The binder, a nanobody, covered a patch of thioredoxin from Robertkochia made up of the end of one helix and the proline-containing loop that follows it, with the C-terminal helix and tail at the edge. Structures and effects on binding were all computed, and none was measured experimentally.

Target sequence: MNSVEGILFSGKNCGICTALKPKLSEVMNTYPGIDYRVVIAEEDPALAASHTVFNVPVLLILAEGREFRRYHGAFSLNEVKNDIDRLLSLMGD

Starting nanobody: QVQLVESGGGLVQPGGSLRLSCVASGFTSSFANGNWFRQAPGKEREFVAGVNFVDGKTYYADSVKGRFTVSRDDAKNTVYLQMNSLKPEDTGVYYCKRNRKTGYPPLWGQGTQVTVSS

This is the structural model for those sequences.
Amino acid sequence: MNSVEGILFSGKNCGICTALKPKLSEVMNTYPGIDYRVVIAEEDPALAASHTVFNVPVLLILAEGREFRRYHGAFSLNEVKNDIDRLLSLMGD
Amino acid sequence: QVQLVESGGGLVQPGGSLRLSCVASGFTSSFANGNWFRQAPGKEREFVAGVNFVDGKTYYADSVKGRFTVSRDDAKNTVYLQMNSLKPEDTGVYYCKRNRKTGYPPLWGQGTQVTVSS
Repeated sequence: MNSVEGILFSGKNCGICTALKPKLSEVMNTYPGIDYRVVIAEEDPALAASHTVFNVPVLLILAEGREFRRYHGAFSLNEVKNDIDRLLSLMGD
Repeated sequence: QVQLVESGGGLVQPGGSLRLSCVASGFTSSFANGNWFRQAPGKEREFVAGVNFVDGKTYYADSVKGRFTVSRDDAKNTVYLQMNSLKPEDTGVYYCKRNRKTGYPPLWGQGTQVTVSS
């Protein structure tokens, strides 16, 4: 099975992050086999820096450890769904 | 409260077929998907197949494409894995896993043994 991960970089006092988290989780939880996690950037600054994440929120979609897509700010969840669907079609079909 | 129970495993010869069932029992919950994983002795648990409950799309590991089919029966709270053309490398404990929509961790079943051997 190909490895697909989602990482949401969030922040402590981030209004956009607060509104985004439950909606994004609902979308991401529908995808079988995808690892999805939330990282508080202030709590793991080394990880955020390693992915060149300077502001929050940022969603990364990784395929086999390599960045496929990056979204920041108030991004479209429908766009995220469409991009993941395309990624999964390219990797396994 | 809510449990996932796998059944349908067993011993089968190479080329044979099995159908696994994963029944959600106990208090009804809002599930977002249904997944099958497997673990061979001494190896990591790996994804096998799954179905997205919102759009009905199915996903398969490359090693099982064309041989396995995942499906659901919502009325019975059951997710199935039809396994055809079984190979010795399919041997392992098969676990079902279901993600819940939000606010709760995923649920795992206890597993069912599948052994493919002559």

Residues are numbered sequentially along each chain, not by an antibody scheme. In the starting model, the nanobody's CDR1 and CDR3 hydrogen-bonded to target N29, CDR1 and CDR2 lay against target T30, and binder N35, F47 and Y59 surrounded target P32. This design was the initial template, meaning the best design so far, from which each mutant was made and against which it was judged. All replacements were in the binder.

The first mutant combined V54->L in CDR2 with K101->R and G103->N in CDR3, and was predicted to impair binding severely. V54 had rested on target T30 and the backbone of K101 had bonded to target N29, while G103 had no steady contact. The mutant could not be placed reliably, leaving its new contacts unknown.

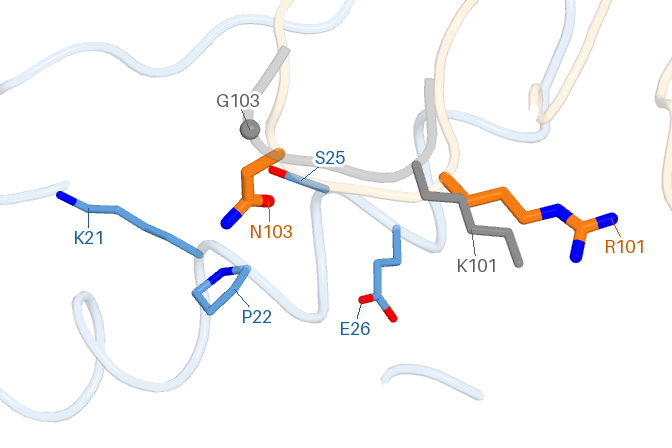
K101->R and G103->N near target K21, P22, S25 and E26, with old side chains in gray, new ones in orange and target residues in blue. Each close-up shows one of several predicted models, with close polar atoms joined by dashes; the text follows the consensus of the predictions, so the two can differ.

A large predicted loss of binding followed N35->D in CDR1, G50->S in CDR2 and R100->Q in CDR3. N35 had touched target P32 and bonded to the backbone of G33, G50 had grazed P32, and the backbone of R100 had bonded to target N29. No dependable pose emerged, although a charge at position 35 might plausibly sit poorly beside a proline and backbone carbonyls.

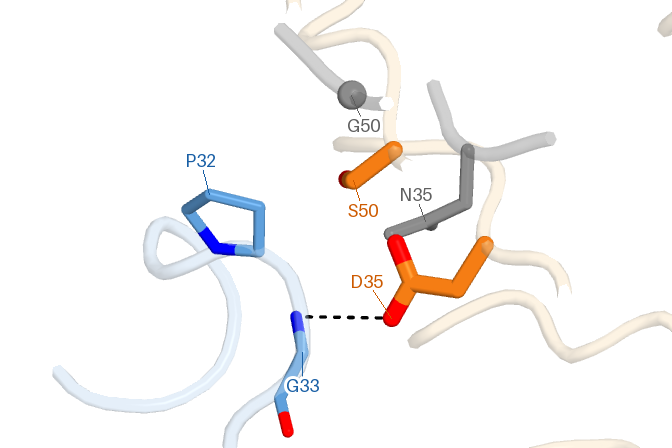
N35->D and G50->S beside target P32 and G33.

Alone, V54->L was predicted to impair binding greatly. Valine had packed against target T30, whereas the leucine mutant had no trustworthy pose. The contact probably suited a short side chain, and this replacement could by itself have accounted for the first mutant's loss.

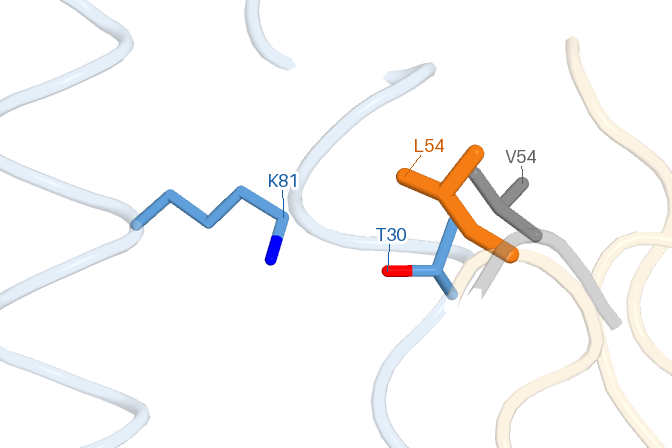
V54->L with target T30 and K81.

Together, D55->P and Y59->L in CDR2 and N99->V in CDR3 sharply impaired predicted binding. D55 had lain near the like charge of target D85, Y59 against target P32 and L88, and N99 against target N29, bonding to its backbone. Any relief of repulsion may have been outweighed, since valine has no polar side chain and proline restricts a loop, but the uncertain pose left this open.

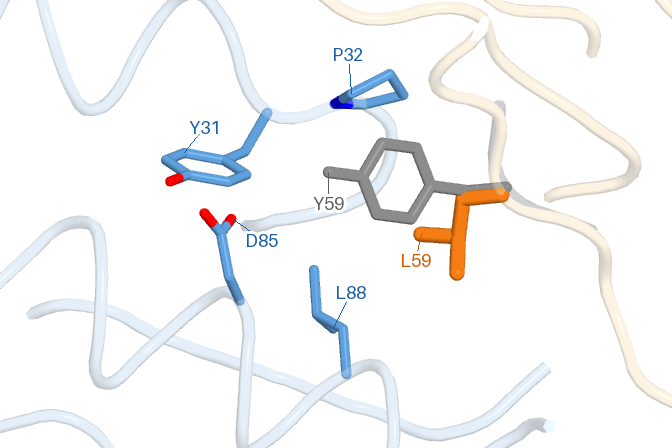
Y59->L laid onto the template's pose, with target Y31, P32, D85 and L88.

The mutant carrying N33->G and G34->L in CDR1 with Y59->K was also predicted to bind far more weakly, and its position was unresolved. N33 had bonded to the backbone of target N29 and touched T30, while G34 had no steady contact. Lysine would have brought a charge toward the nonpolar target P32 and L88, but its effect was not isolated.

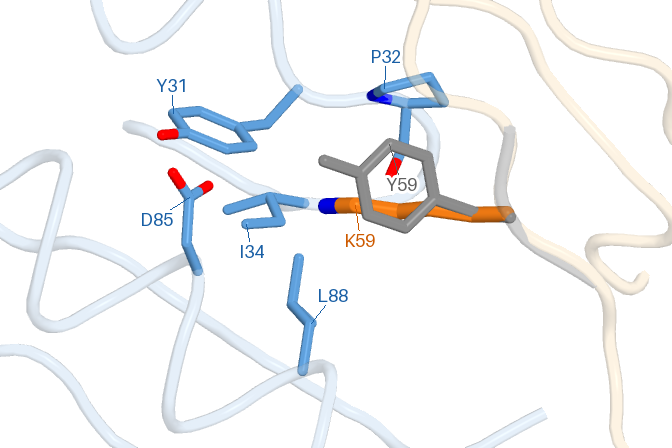
Y59->K superimposed on the template's pose, with target Y31, P32, I34, D85 and L88.

Introducing N35->Y, G50->W and N52->W was predicted to impair binding heavily. The original residues had lain along target T30, P32 and G33, with N52 in CDR2 hydrogen-bonded to T30. No convincing complex was obtained, perhaps because the aromatic rings filled the space that the target loop needed.

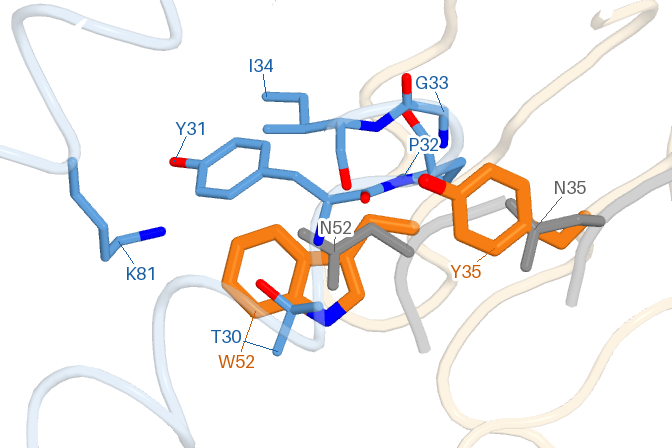
N52->W and N35->Y in the template's pose, with target T30 through I34 and K81.

K101->Q was predicted to impair binding, though less drastically. Lysine had bonded to target N29 through its backbone, which glutamine shares, so that contact did not explain the loss. The positive charge may have helped near target E26, a tentative reading because the mutant's pose was unreliable.

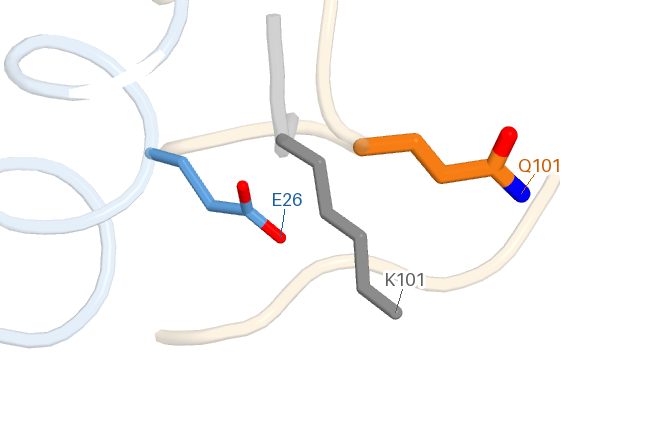
K101->Q beside target E26.

With V51->I and N52->T in CDR2, plus K101->R, predicted binding fell steeply and no clear pose remained. V51 had only brushed target P32. Threonine might have been too short to reproduce the contact of N52 with target T30, but the replacements could not be separated.

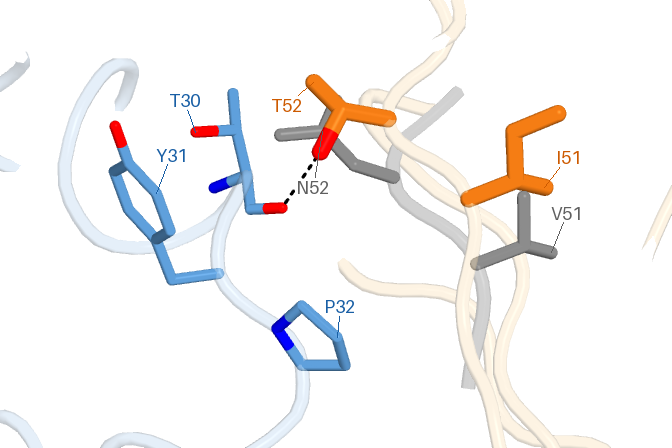
N52->T and V51->I near target T30, Y31 and P32.

Y59->I left predicted binding essentially unchanged, and the template was retained. Tyrosine had contacted target P32 and L88, whereas isoleucine reached only P32. Neither the aromatic ring nor the L88 contact therefore seemed essential.

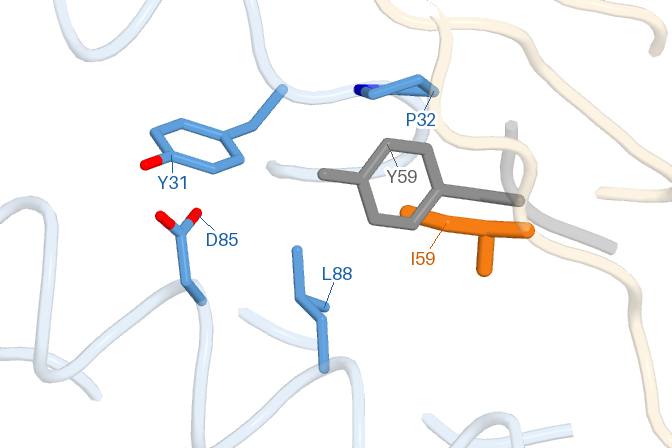
Y59->I with target Y31, P32, D85 and L88.

Combining N52->D, Y59->H and N99->D was predicted to impair binding profoundly. The asparagines had bonded to target T30 and to the backbone of target N29, and Y59 had covered P32 and L88. Aspartate resembles asparagine in shape but is charged and cannot donate a side-chain hydrogen bond, a possible cause that could not be checked without a reliable pose.

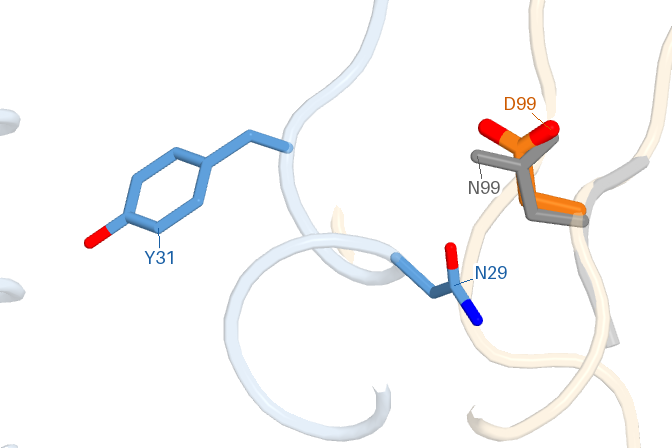
N99->D overlaid on the template's pose, with target N29 and Y31.

G50->Y was enough on its own to impair predicted binding severely, leaving no credible pose. Glycine had made only glancing contact with target P32, so its value probably lay in the room it left for the proline.

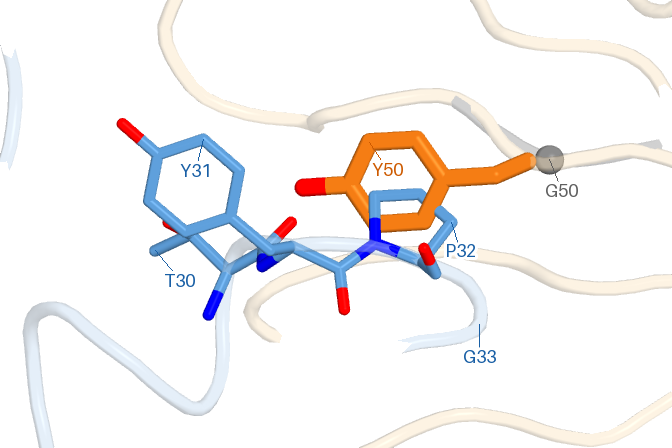
G50->Y placed in the template's pose, with target T30, Y31, P32 and G33.

Predicted binding was about the same after Y59->H, which was not carried forward. Histidine kept the tyrosine's contacts with target P32 and L88. This tolerance pointed to the aspartates as the likelier cause of the loss in the earlier mutant containing H59.

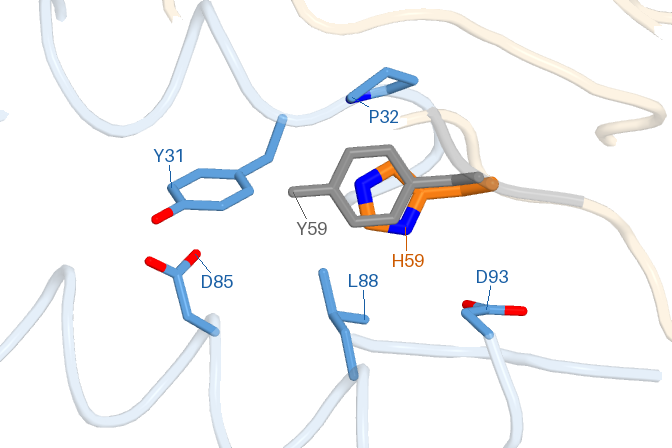
Y59->H with target Y31, P32, D85, L88 and D93.

G34->P, G50->L and N99->R jointly produced a major predicted impairment, with no well-defined complex. Proline could have strained CDR1 at a position lacking steady contacts, leucine could have crowded target P32, and arginine could have overreached the backbone of target N29, to which N99 had bonded.

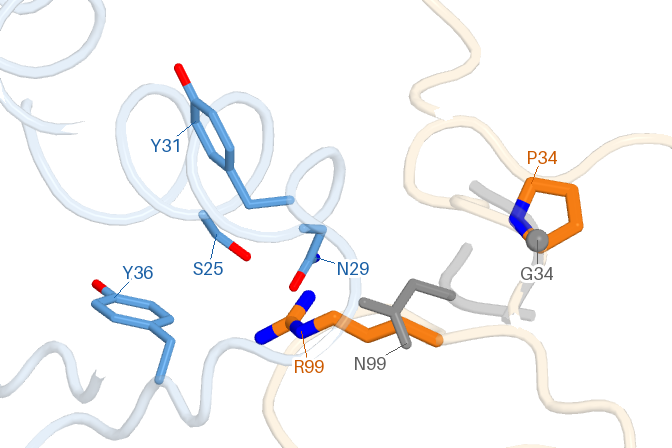
N99->R and G34->P set onto the template's pose, with target S25, N29, Y31 and Y36.

The replacements N33->Q, N52->T and N99->Q were predicted to impair binding greatly. Each original asparagine had hydrogen-bonded to target N29 or T30. The new contacts were indeterminate, but the result suggested that polarity was insufficient when side-chain lengths changed.

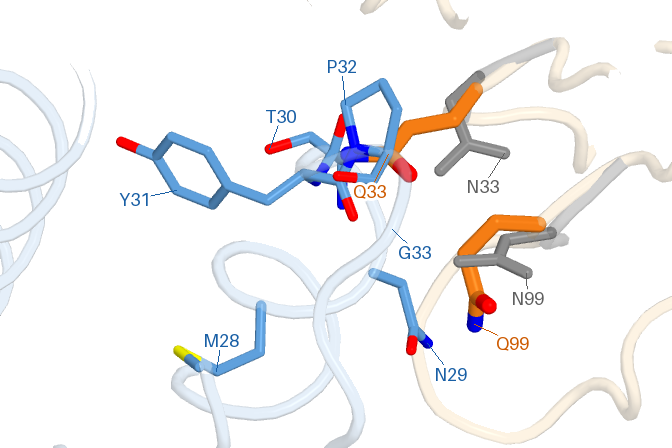
N33->Q and N99->Q mapped onto the template's pose, with target M28 through G33.

N33->A was predicted to improve binding, and this mutant became the template. Alanine gave up the hydrogen bond to the backbone of target N29, kept the contact with T30 and gained one with P32. A methyl group may have fitted these partly nonpolar surfaces better, without the cost of stripping water from an amide.

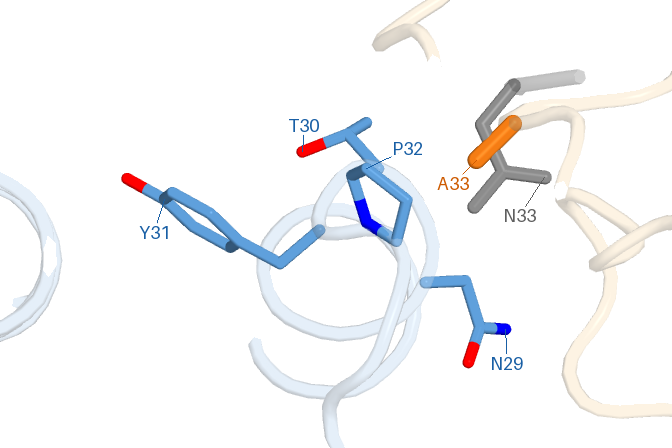
N33->A with target N29, T30, Y31 and P32.

On this template, G50->V strongly impaired predicted binding and gave no reliable pose. As with tyrosine, the likely explanation was crowding where glycine had skimmed target P32, here by a much smaller side chain.

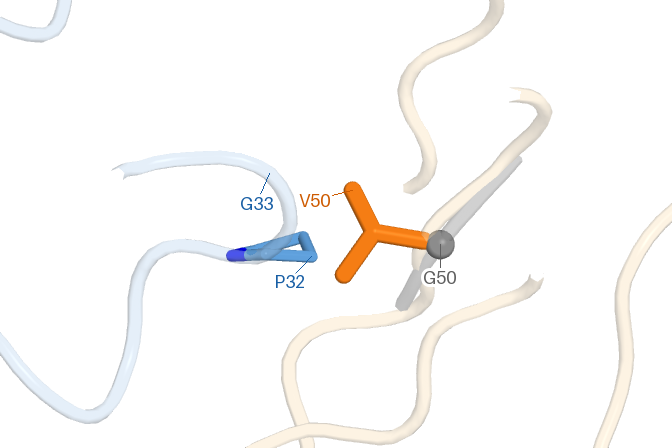
G50->V laid onto the template's pose, with target P32 and G33.

A severe impairment was likewise predicted for N35->L. Asparagine had touched target P32 and bonded to the backbone of G33. Leucine would occupy that space with more bulk and no compensating hydrogen bond, though the mutant's placement was too uncertain to confirm this.

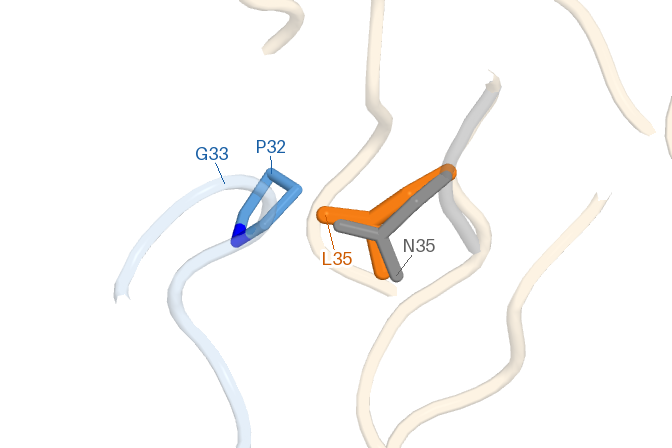
N35->L shown in the template's pose, with target P32 and G33.

The mutant combining N35->G with K101->R and Y104->D in CDR3 was predicted to improve binding and became the template. Glycine lost the contacts of N35 with target P32 and G33. R101 only brushed target E26 and N29, as K101 had in the N33->A template, and position 104 had no steady contact before or after. Binder T102, however, gained a backbone hydrogen bond to target N29. The target loop may have settled differently against CDR3, but no single replacement could be credited.

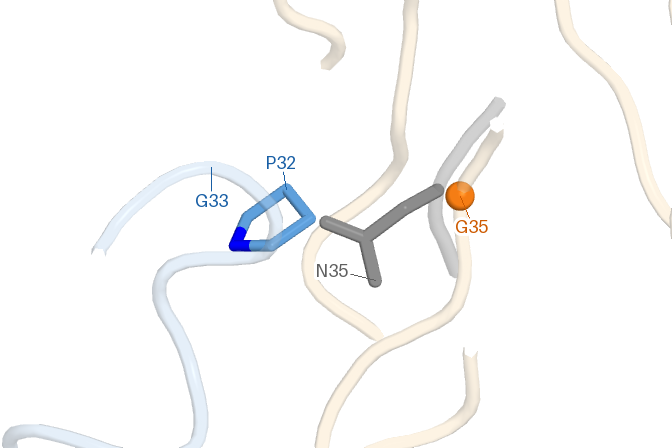
N35->G beside target P32 and G33.

This mutant was the best design overall, carrying N33->A, N35->G, K101->R and Y104->D. It was predicted to bind far better than the starting nanobody, with moderate confidence in the modelled interface.

Final nanobody: QVQLVESGGGLVQPGGSLRLSCVASGFTSSFAAGGWFRQAPGKEREFVAGVNFVDGKTYYADSVKGRFTVSRDDAKNTVYLQMNSLKPEDTGVYYCKRNRRTGDPPLWGQGTQVTVSS

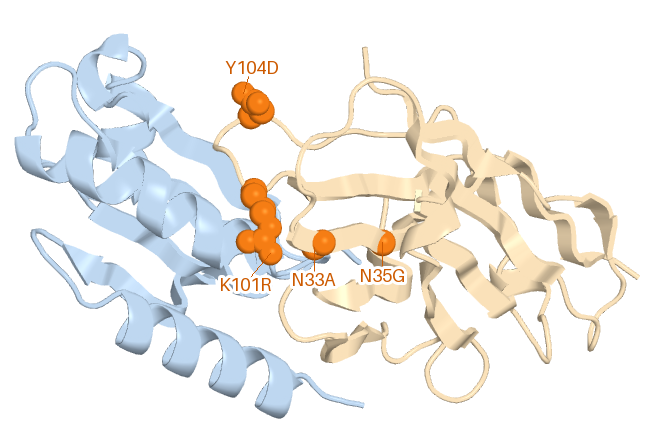
The final complex, with the target in pale blue, the binder in pale orange and the side chains that differ from the start as orange spheres.

Overall, the predictions favored a close, uncrowded fit around target N29 through G33. Polar contacts centered on CDR3, where N99 bonded to the backbone of target N29 and Y31, and the backbones of R100 and T102 bonded to N29. Target T30 was covered by the compact binder residues A32, A33, N52 and V54, and target P32 by A33, F47 and Y59. At the edge, binder K65 formed a salt bridge with target D93.

The predictions thus favored alanine at binder position 33, valine over leucine at 54 and glycine at 50, while position 59 accepted tyrosine, histidine or isoleucine. Glycine at 35 and arginine at 101 were supported only in combination, and the asparagines at 52 and 99 appeared worth keeping, although they were never replaced alone. The changes to avoid were added bulk at 50 or 54, leucine at 35 and, more tentatively, loss of the positive charge at 101.